An aspartate on one of the target's helices sits beside a patch of leucines and a tyrosine, offering a nanobody both a hydrogen-bond acceptor and a greasy surface. The target is an FkbM family methyltransferase from Pseudomonadota, possibly just one domain of it.

Target: MWLTEALAATLRPGMVFADVGANLGYFTLLAADLVGSQGRVHAFEPNPPIAGRLRRSVQVNGFAERVSLHECGLSDV

Starting nanobody: QVQLQESGGGLVQPGGSLRLSCAASGTIVSRNIMGWYRQAPGKERELVASIFPLGGTLYAESVEGRFTISRDNVKNTLYLQMNSLKPEDTAMYYCRDDNSNSWGQGTQVTVSS

Co-folded model of the target and the binder:
Amino acid sequence: MWLTEALAATLRPGMVFADVGANLGYFTLLAADLVGSQGRVHAFEPNPPIAGRLRRSVQVNGFAERVSLHECGLSDV
Amino acid sequence: QVQLQESGGGLVQPGGSLRLSCAASGTIVSRNIMGWYRQAPGKERELVASIFPLGGTLYAESVEGRFTISRDNVKNTLYLQMNSLKPEDTAMYYCRDDNSNSWGQGTQVTVSS
Repeated sequence: MWLTEALAATLRPGMVFADVGANLGYFTLLAADLVGSQGRVHAFEPNPPIAGRLRRSVQVNGFAERVSLHECGLSDV
Repeated sequence: QVQLQESGGGLVQPGGSLRLSCAASGTIVSRNIMGWYRQAPGKERELVASIFPLGGTLYAESVEGRFTISRDNVKNTLYLQMNSLKPEDTAMYYCRDDNSNSWGQGTQVTVSS
């Protein structure tokens, strides 16, 4: 809820965002929408079935070039 | 003051289609994060679909490929096209403006043979 308002208020075209524990991808996809084609979103989701669904959502939205999906937690990098 | 009014619900047989509408005032549908949520008896309200300010979308896995969220900027209206309806889709459907945390009162969808 409040995170949604914060992201909508702060993300701008060209920004870089990191989504830790991306889950269903609401915030990953919101961020990708807001940062635009010149921005970058790094999404971290260690659960393979969940990451697979997120990857599909990224692809069908045409966000593949702006979203880097990492099937791991931040401690793995 | 944001006001959201859903319509288009009803009784339909399995395999049928419905289109839900959400007429909005006090907010701009094309600039906000808009969504459809649903709540079946005895269950928690769940996200069905979202549309983001620049047109990105997210669907629940259970409705992907069958439901389509869209909006009409001239009419300031949010839509949900529901195809291939199943009994499991029976629920009260709510329109939400995520930016303002505003909800409509809901429209009932009942899928029954």

Every structure and binding change here is computed by a model, not measured. Numbering is sequential along each chain, with no antibody scheme. Mutations are always in the binder, and each mutant is built on and compared with the best design so far.

## Pro53 to Phe, Gly55 to Ser

In the CDR2 loop, Pro53 rests on target Leu34, and Gly55's backbone hydrogen-bonds to target Asp33. Would these mutations make a poorer binder?

Prediction: Yes, much poorer. The model cannot place it reliably. Replacing both a rigid proline and a flexible glycine may reshape the loop.

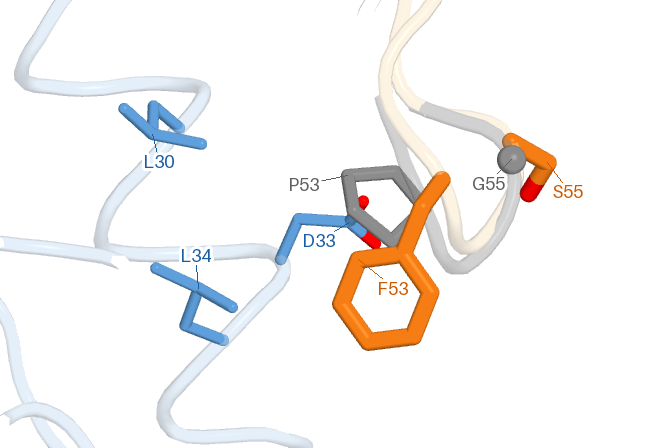
Pro53 to Phe and Gly55 to Ser by target Leu30, Asp33 and Leu34, with old side chains gray, new ones orange and target residues blue. Each close-up shows one of several predicted models, with close polar atoms joined by dashes; only those that persist from model to model count as bonds in the text.

## Ile33 to Phe, Leu54 to Lys

Ile33, in CDR1, touches target Thr4, Tyr26 and Leu30. Leu54 lies against target Asp33 and bonds to it through the backbone. How do the mutations alter recognition?

Prediction: It worsens sharply, with no dependable binding arrangement. Lysine should suit an acidic neighbour, so the ring's bulk is the likelier problem.

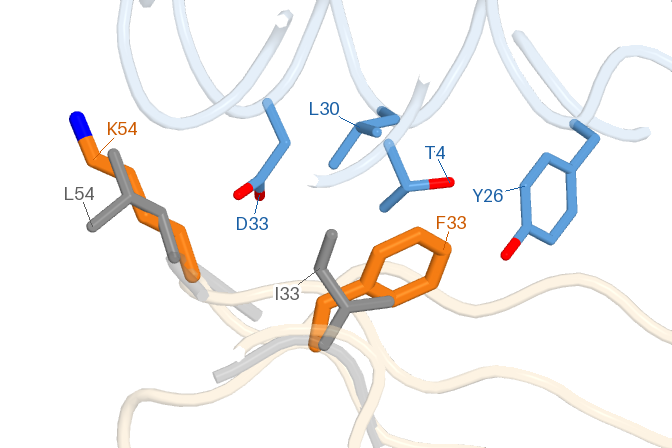
Ile33 to Phe and Leu54 to Lys by target Thr4, Tyr26, Leu30 and Asp33.

## Leu54 to Arg, Asn99 to Gly

Leu54 contacts target Asp33, while Asn99, in CDR3, grazes target Glu5 and Ala8. Is binding tighter or looser?

Prediction: Tighter, and both mutations carry forward. Arg54 keeps leucine's contacts, Gly99 brushes target Thr4 and Glu5, and binder Glu64 loses its salt bridge to target Arg56. Positive charge near the aspartate may help, though the contacts show no clear gain.

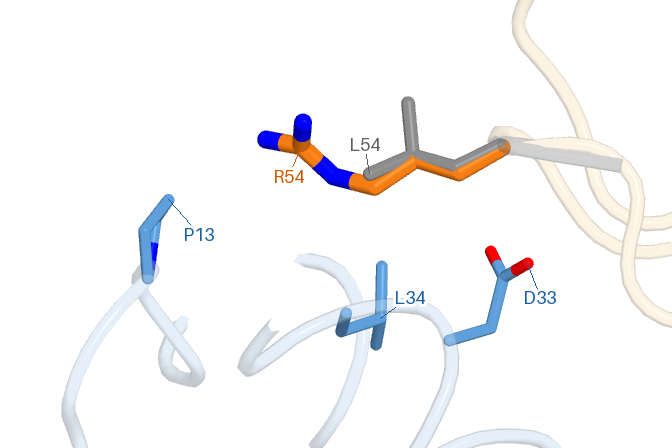
Leu54 to Arg by target Pro13, Asp33 and Leu34.

## Pro53 to Ala, Leu58 to Arg

Pro53 meets target Leu34, and Leu58, also in CDR2, covers target Tyr26 and Leu29. Is this pair a help or a hindrance?

Prediction: A major hindrance. No convincing complex emerges, perhaps because arginine brings charge onto a greasy patch while alanine loosens the loop.

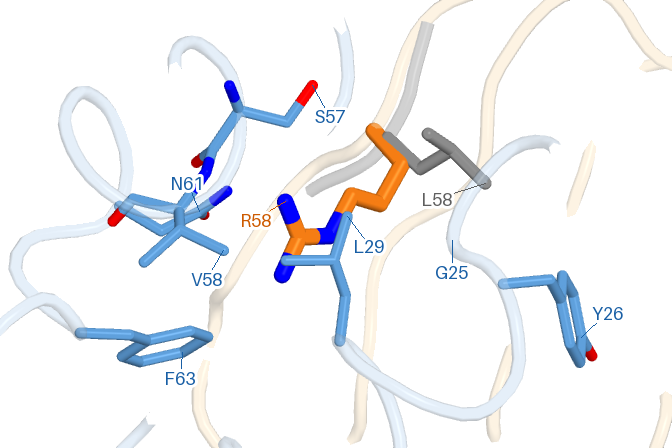
Leu58 to Arg, overlaid on the earlier pose, by target Tyr26, Leu29 and Asn61.

## Arg54 to Ser, Leu58 to Asn

Arg54 sits against target Asp33, and Leu58 against target Tyr26 and Leu29. How would binding shift?

Prediction: It would probably weaken greatly. The binder's position becomes uncertain. Both replacements are smaller and polar, and asparagine is likely a poor cover for hydrophobic surface.

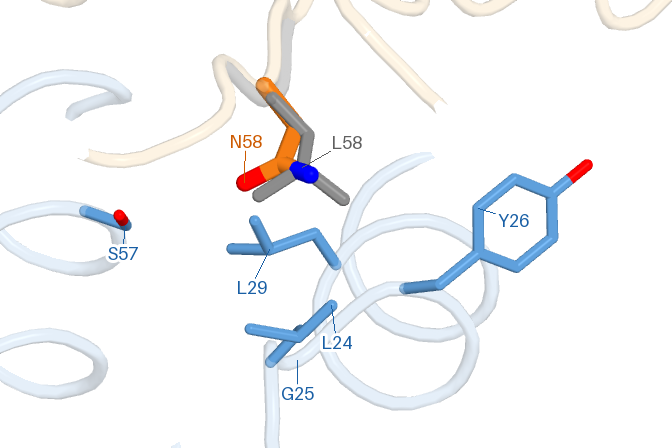
Leu58 to Asn, overlaid on the earlier pose, by target Leu24, Tyr26 and Leu29.

## Gly55 to Arg, Arg96 to Thr

Gly55 bonds to target Asp33, and Arg96, in CDR3, just reaches target Met1. Would this mutant be a poorer binder?

Prediction: Yes. Arg55 keeps the backbone bond and reaches target Phe63, binder Thr57 adds a hydrogen bond to target Asn61, and Thr96 makes no lasting contact. These changes do not explain the decline.

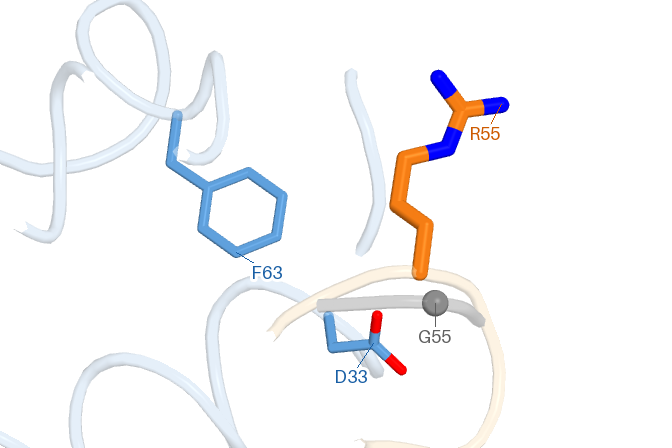
Gly55 to Arg by target Asp33 and Phe63.

## Arg54 to Asp, Thr57 to Val

Arg54 contacts target Asp33, and Thr57's backbone bonds to target Asn61. What happens to recognition?

Prediction: It becomes far worse, and the model finds no trustworthy fit. Repulsion between the two aspartates is plausible, although valine may contribute.

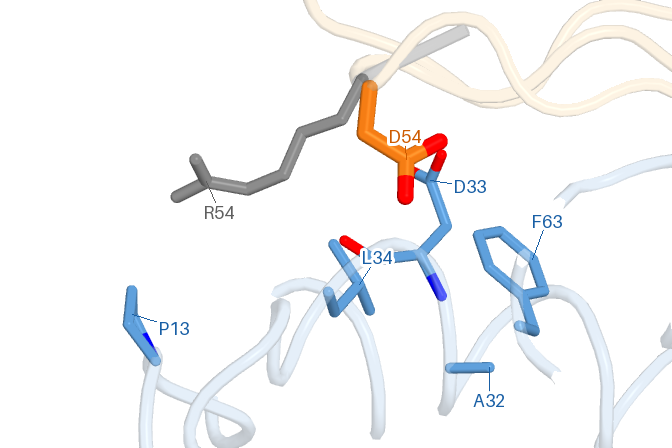
Arg54 to Asp, overlaid on the earlier pose, by target Pro13, Asp33 and Leu34.

## Thr57 to Ala, Asp98 to Asn

Thr57 holds target Asn61 through its backbone, and Asp98, in CDR3, hydrogen-bonds to target Tyr26. Does this mutant bind more tightly or more loosely?

Prediction: More loosely. Ala57 keeps the backbone bond, but Asn98 only skims target Thr4, Glu5 and Tyr26. Binder Arg54 gains contact with target Leu34, and binder Glu64 regains its salt bridge. Losing the tyrosine bond or threonine's side chain may outweigh those gains.

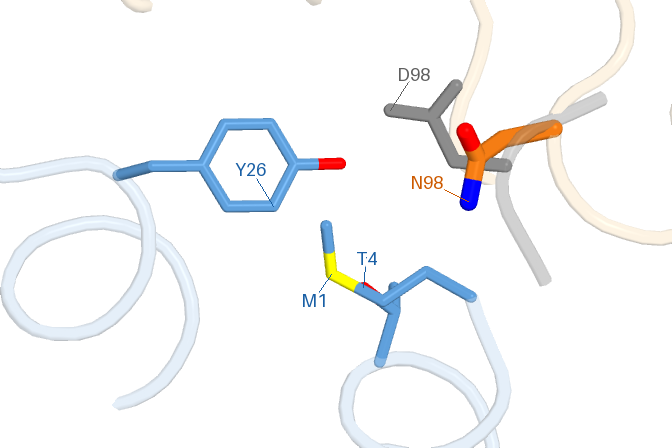
Asp98 to Asn by target Met1, Thr4 and Tyr26.

## Arg54 to Leu, Thr57 to Ser

Arg54 and Thr57 make backbone bonds to target Asp33 and Asn61, respectively. Do the mutations help or hinder?

Prediction: They hinder badly, leaving no reliable placement. That is hard to explain, since the starting design docks with Leu54 and serine is a mild change.

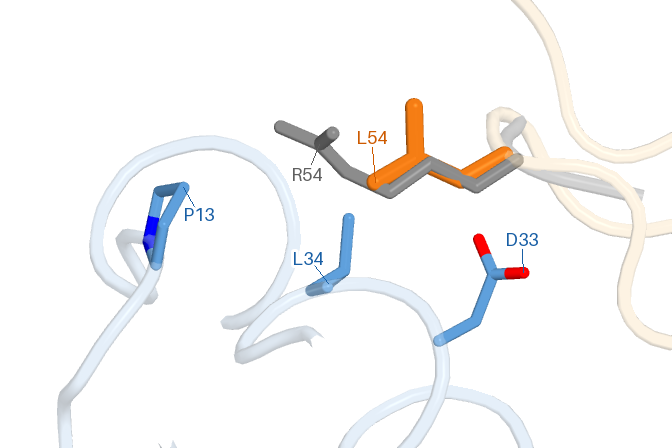
Arg54 to Leu by target Pro13, Asp33 and Leu34.

## Pro53 to His, Arg96 to Tyr

Pro53 leans on target Leu34, and Arg96 grazes target Met1. Which way would binding move?

Prediction: It would likely weaken. His53 keeps the leucine contact and adds a backbone bond to target Asp33, while Tyr96 still only grazes the methionine. Binder Asp98 trades its bond to target Tyr26 for bonds to target Met1 and Thr4, and binder Thr57 gains one to target Asn61. Extra hydrogen bonds may not repay the loss of proline's rigidity.

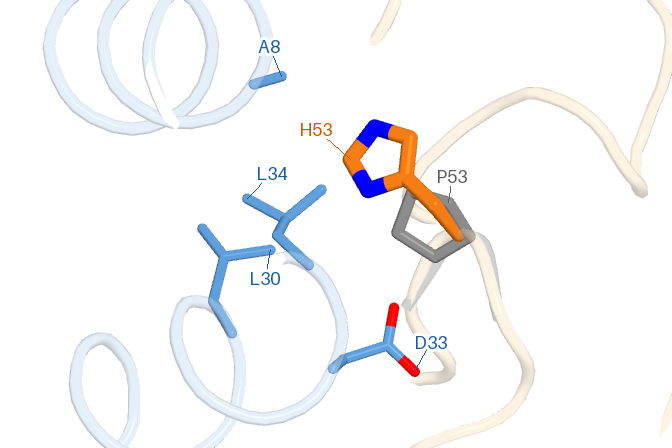
Pro53 to His by target Ala8, Leu30, Asp33 and Leu34.

## Ile33 to Phe, Arg54 to Leu

Ile33 now touches target Thr4 and Leu30, and Arg54 lies on target Asp33. Would these mutations make binding poorer?

Prediction: Yes, far poorer, without a settled complex. Both mutants containing Phe33 fare this way, suggesting crowding, but both also change position 54.

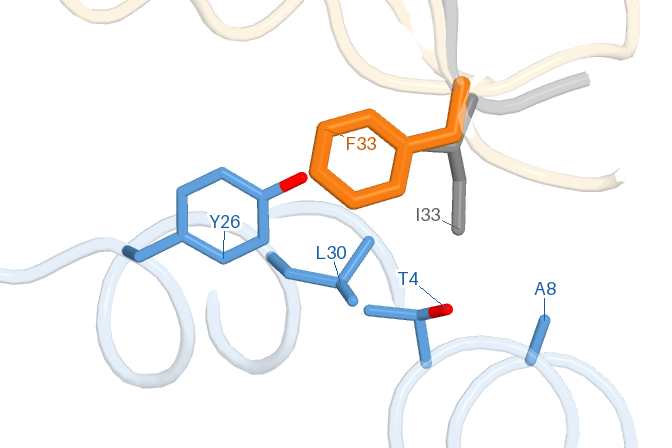
Ile33 to Phe by target Thr4, Ala8, Tyr26 and Leu30.

## Ile33 to Val, Leu58 to Phe

Ile33 meets target Thr4 and Leu30, while Leu58 covers target Tyr26 and Leu29. How does recognition change?

Prediction: It improves, and both mutations are kept. Phe58 spreads across target Leu24, Gly25, Tyr26 and Leu29, while Val33 retains only target Thr4. Binder Asp98 gives up its tyrosine bond and settles against target Thr4. Broader hydrophobic coverage by the ring is a plausible reason, though valine may share the credit.

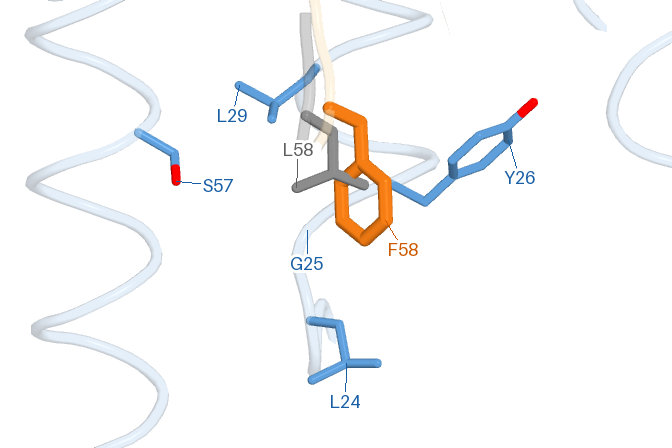
Leu58 to Phe by target Leu24, Gly25, Tyr26 and Leu29.

## Phe52 to Leu, Pro53 to Val

Phe52, in CDR2, spans target Tyr26, Leu29, Leu30 and Asp33, and Pro53 adjoins target Leu34. Is the grip tighter or looser?

Prediction: Much looser, with no credible docking. Leucine may underfill the ring's space, and valine lacks proline's backbone constraint.

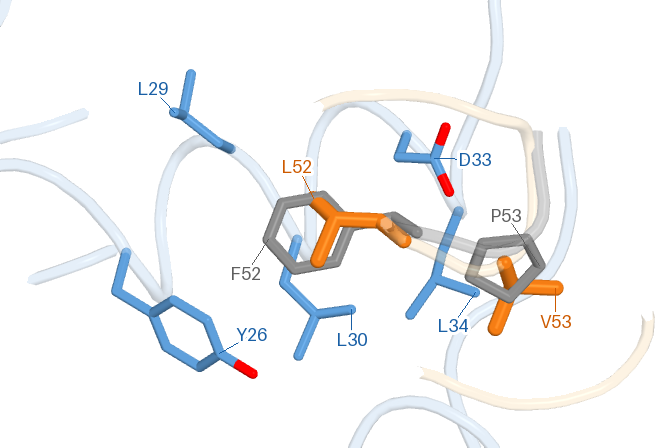
Phe52 to Leu and Pro53 to Val by target Tyr26, Leu29, Leu30, Asp33 and Leu34.

## Arg54 to Ser, Gly56 to Ser

Arg54 and Gly56 both offer backbone bonds to target Asp33. Are two serines a help or a hindrance?

Prediction: A large hindrance. The model cannot settle on an arrangement. The turn around the aspartate may need glycine's freedom, arginine's charge, or both.

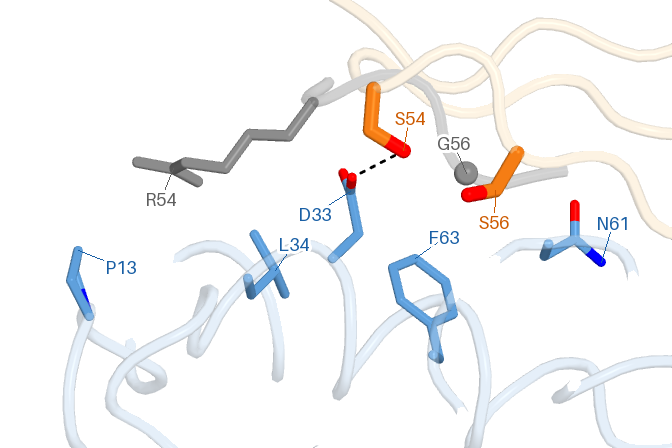
Arg54 to Ser and Gly56 to Ser by target Asp33, Leu34, Asn61 and Phe63.

## Arg96 to Leu, Asp98 to Asn

Arg96 now has no steady target contact, and Asp98 rests on target Thr4. How would binding respond?

Prediction: It would probably strengthen, and both mutations carry forward. Leu96 packs against target Met1, and Asn98 stays on target Thr4. At target Arg53, binder Glu61 gains a salt bridge while binder Tyr59 loses a backbone bond. Leucine plausibly suits the greasy methionine, and asparagine may cost little now that the tyrosine bond is already gone.

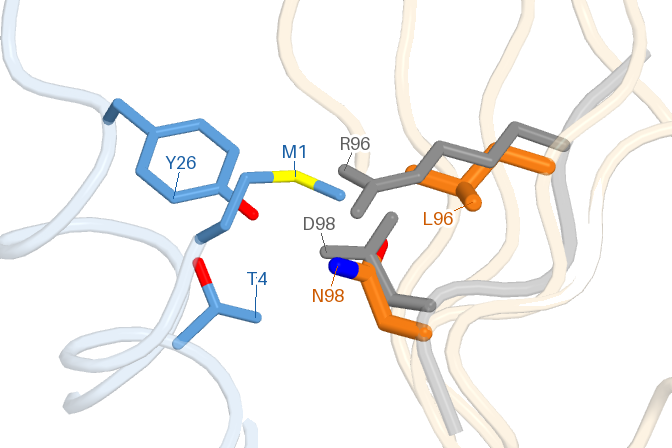
Arg96 to Leu and Asp98 to Asn by target Met1, Thr4 and Tyr26.

## Phe52 to Leu, Pro53 to Gly

Phe52 covers target Tyr26, Leu29, Leu30 and Asp33, and Pro53 touches target Leu34. Would this be a poorer binder?

Prediction: Yes, by a wide margin, and its placement is unreliable. A smaller anchor beside a floppier backbone may destabilise the loop, but the effects cannot be separated.

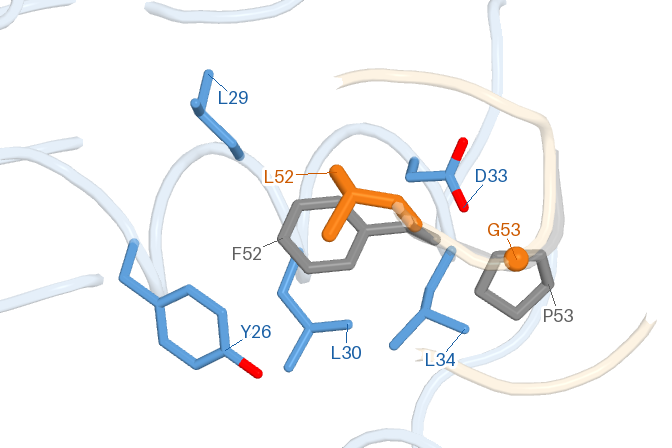
Phe52 to Leu and Pro53 to Gly by target Tyr26, Leu29, Leu30, Asp33 and Leu34.

## What this target wants

The best design carries Val33, Arg54, Phe58, Leu96, Asn98 and Gly99. It is predicted to bind far better than the start, with a confidently modelled interface.

Final nanobody: QVQLQESGGGLVQPGGSLRLSCAASGTIVSRNVMGWYRQAPGKERELVASIFPRGGTFYAESVEGRFTISRDNVKNTLYLQMNSLKPEDTAMYYCLDNGSNSWGQGTQVTVSS

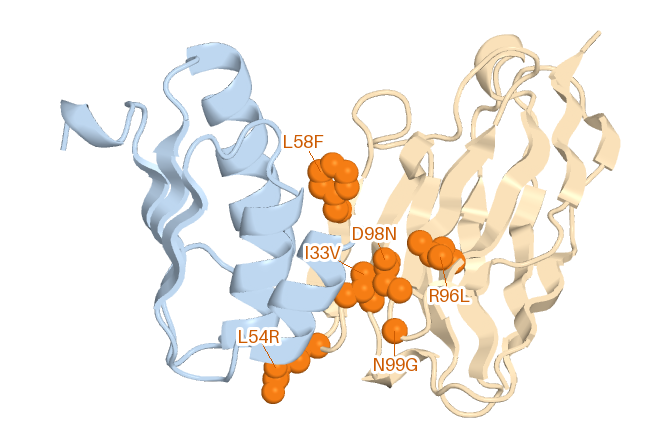
The final complex, target pale blue and binder pale orange, with side chains that differ from the start as orange spheres.

The predictions favor a binder built around CDR2. Aromatic Phe52 and Phe58 cover the patch around target Tyr26 and Leu29, helped by framework Leu47, and rigid Pro53 meets target Leu34. The backbones of Arg54, Gly55 and Gly56 cradle target Asp33, while Thr57's holds target Asn61.

At the edges, they favor compact Val33 and neutral Asn98 against target Thr4, hydrophobic Leu96 against target Met1, and acidic Glu61 and Glu64 facing target Arg53.

Because mutations come in pairs, individual blame remains uncertain. Still, the predictions argue against a bulky ring at binder position 33, an acid at 54, a polar or charged side chain at 58, shrinking Phe52, or replacing Thr57 or the proline and glycines that shape the loop.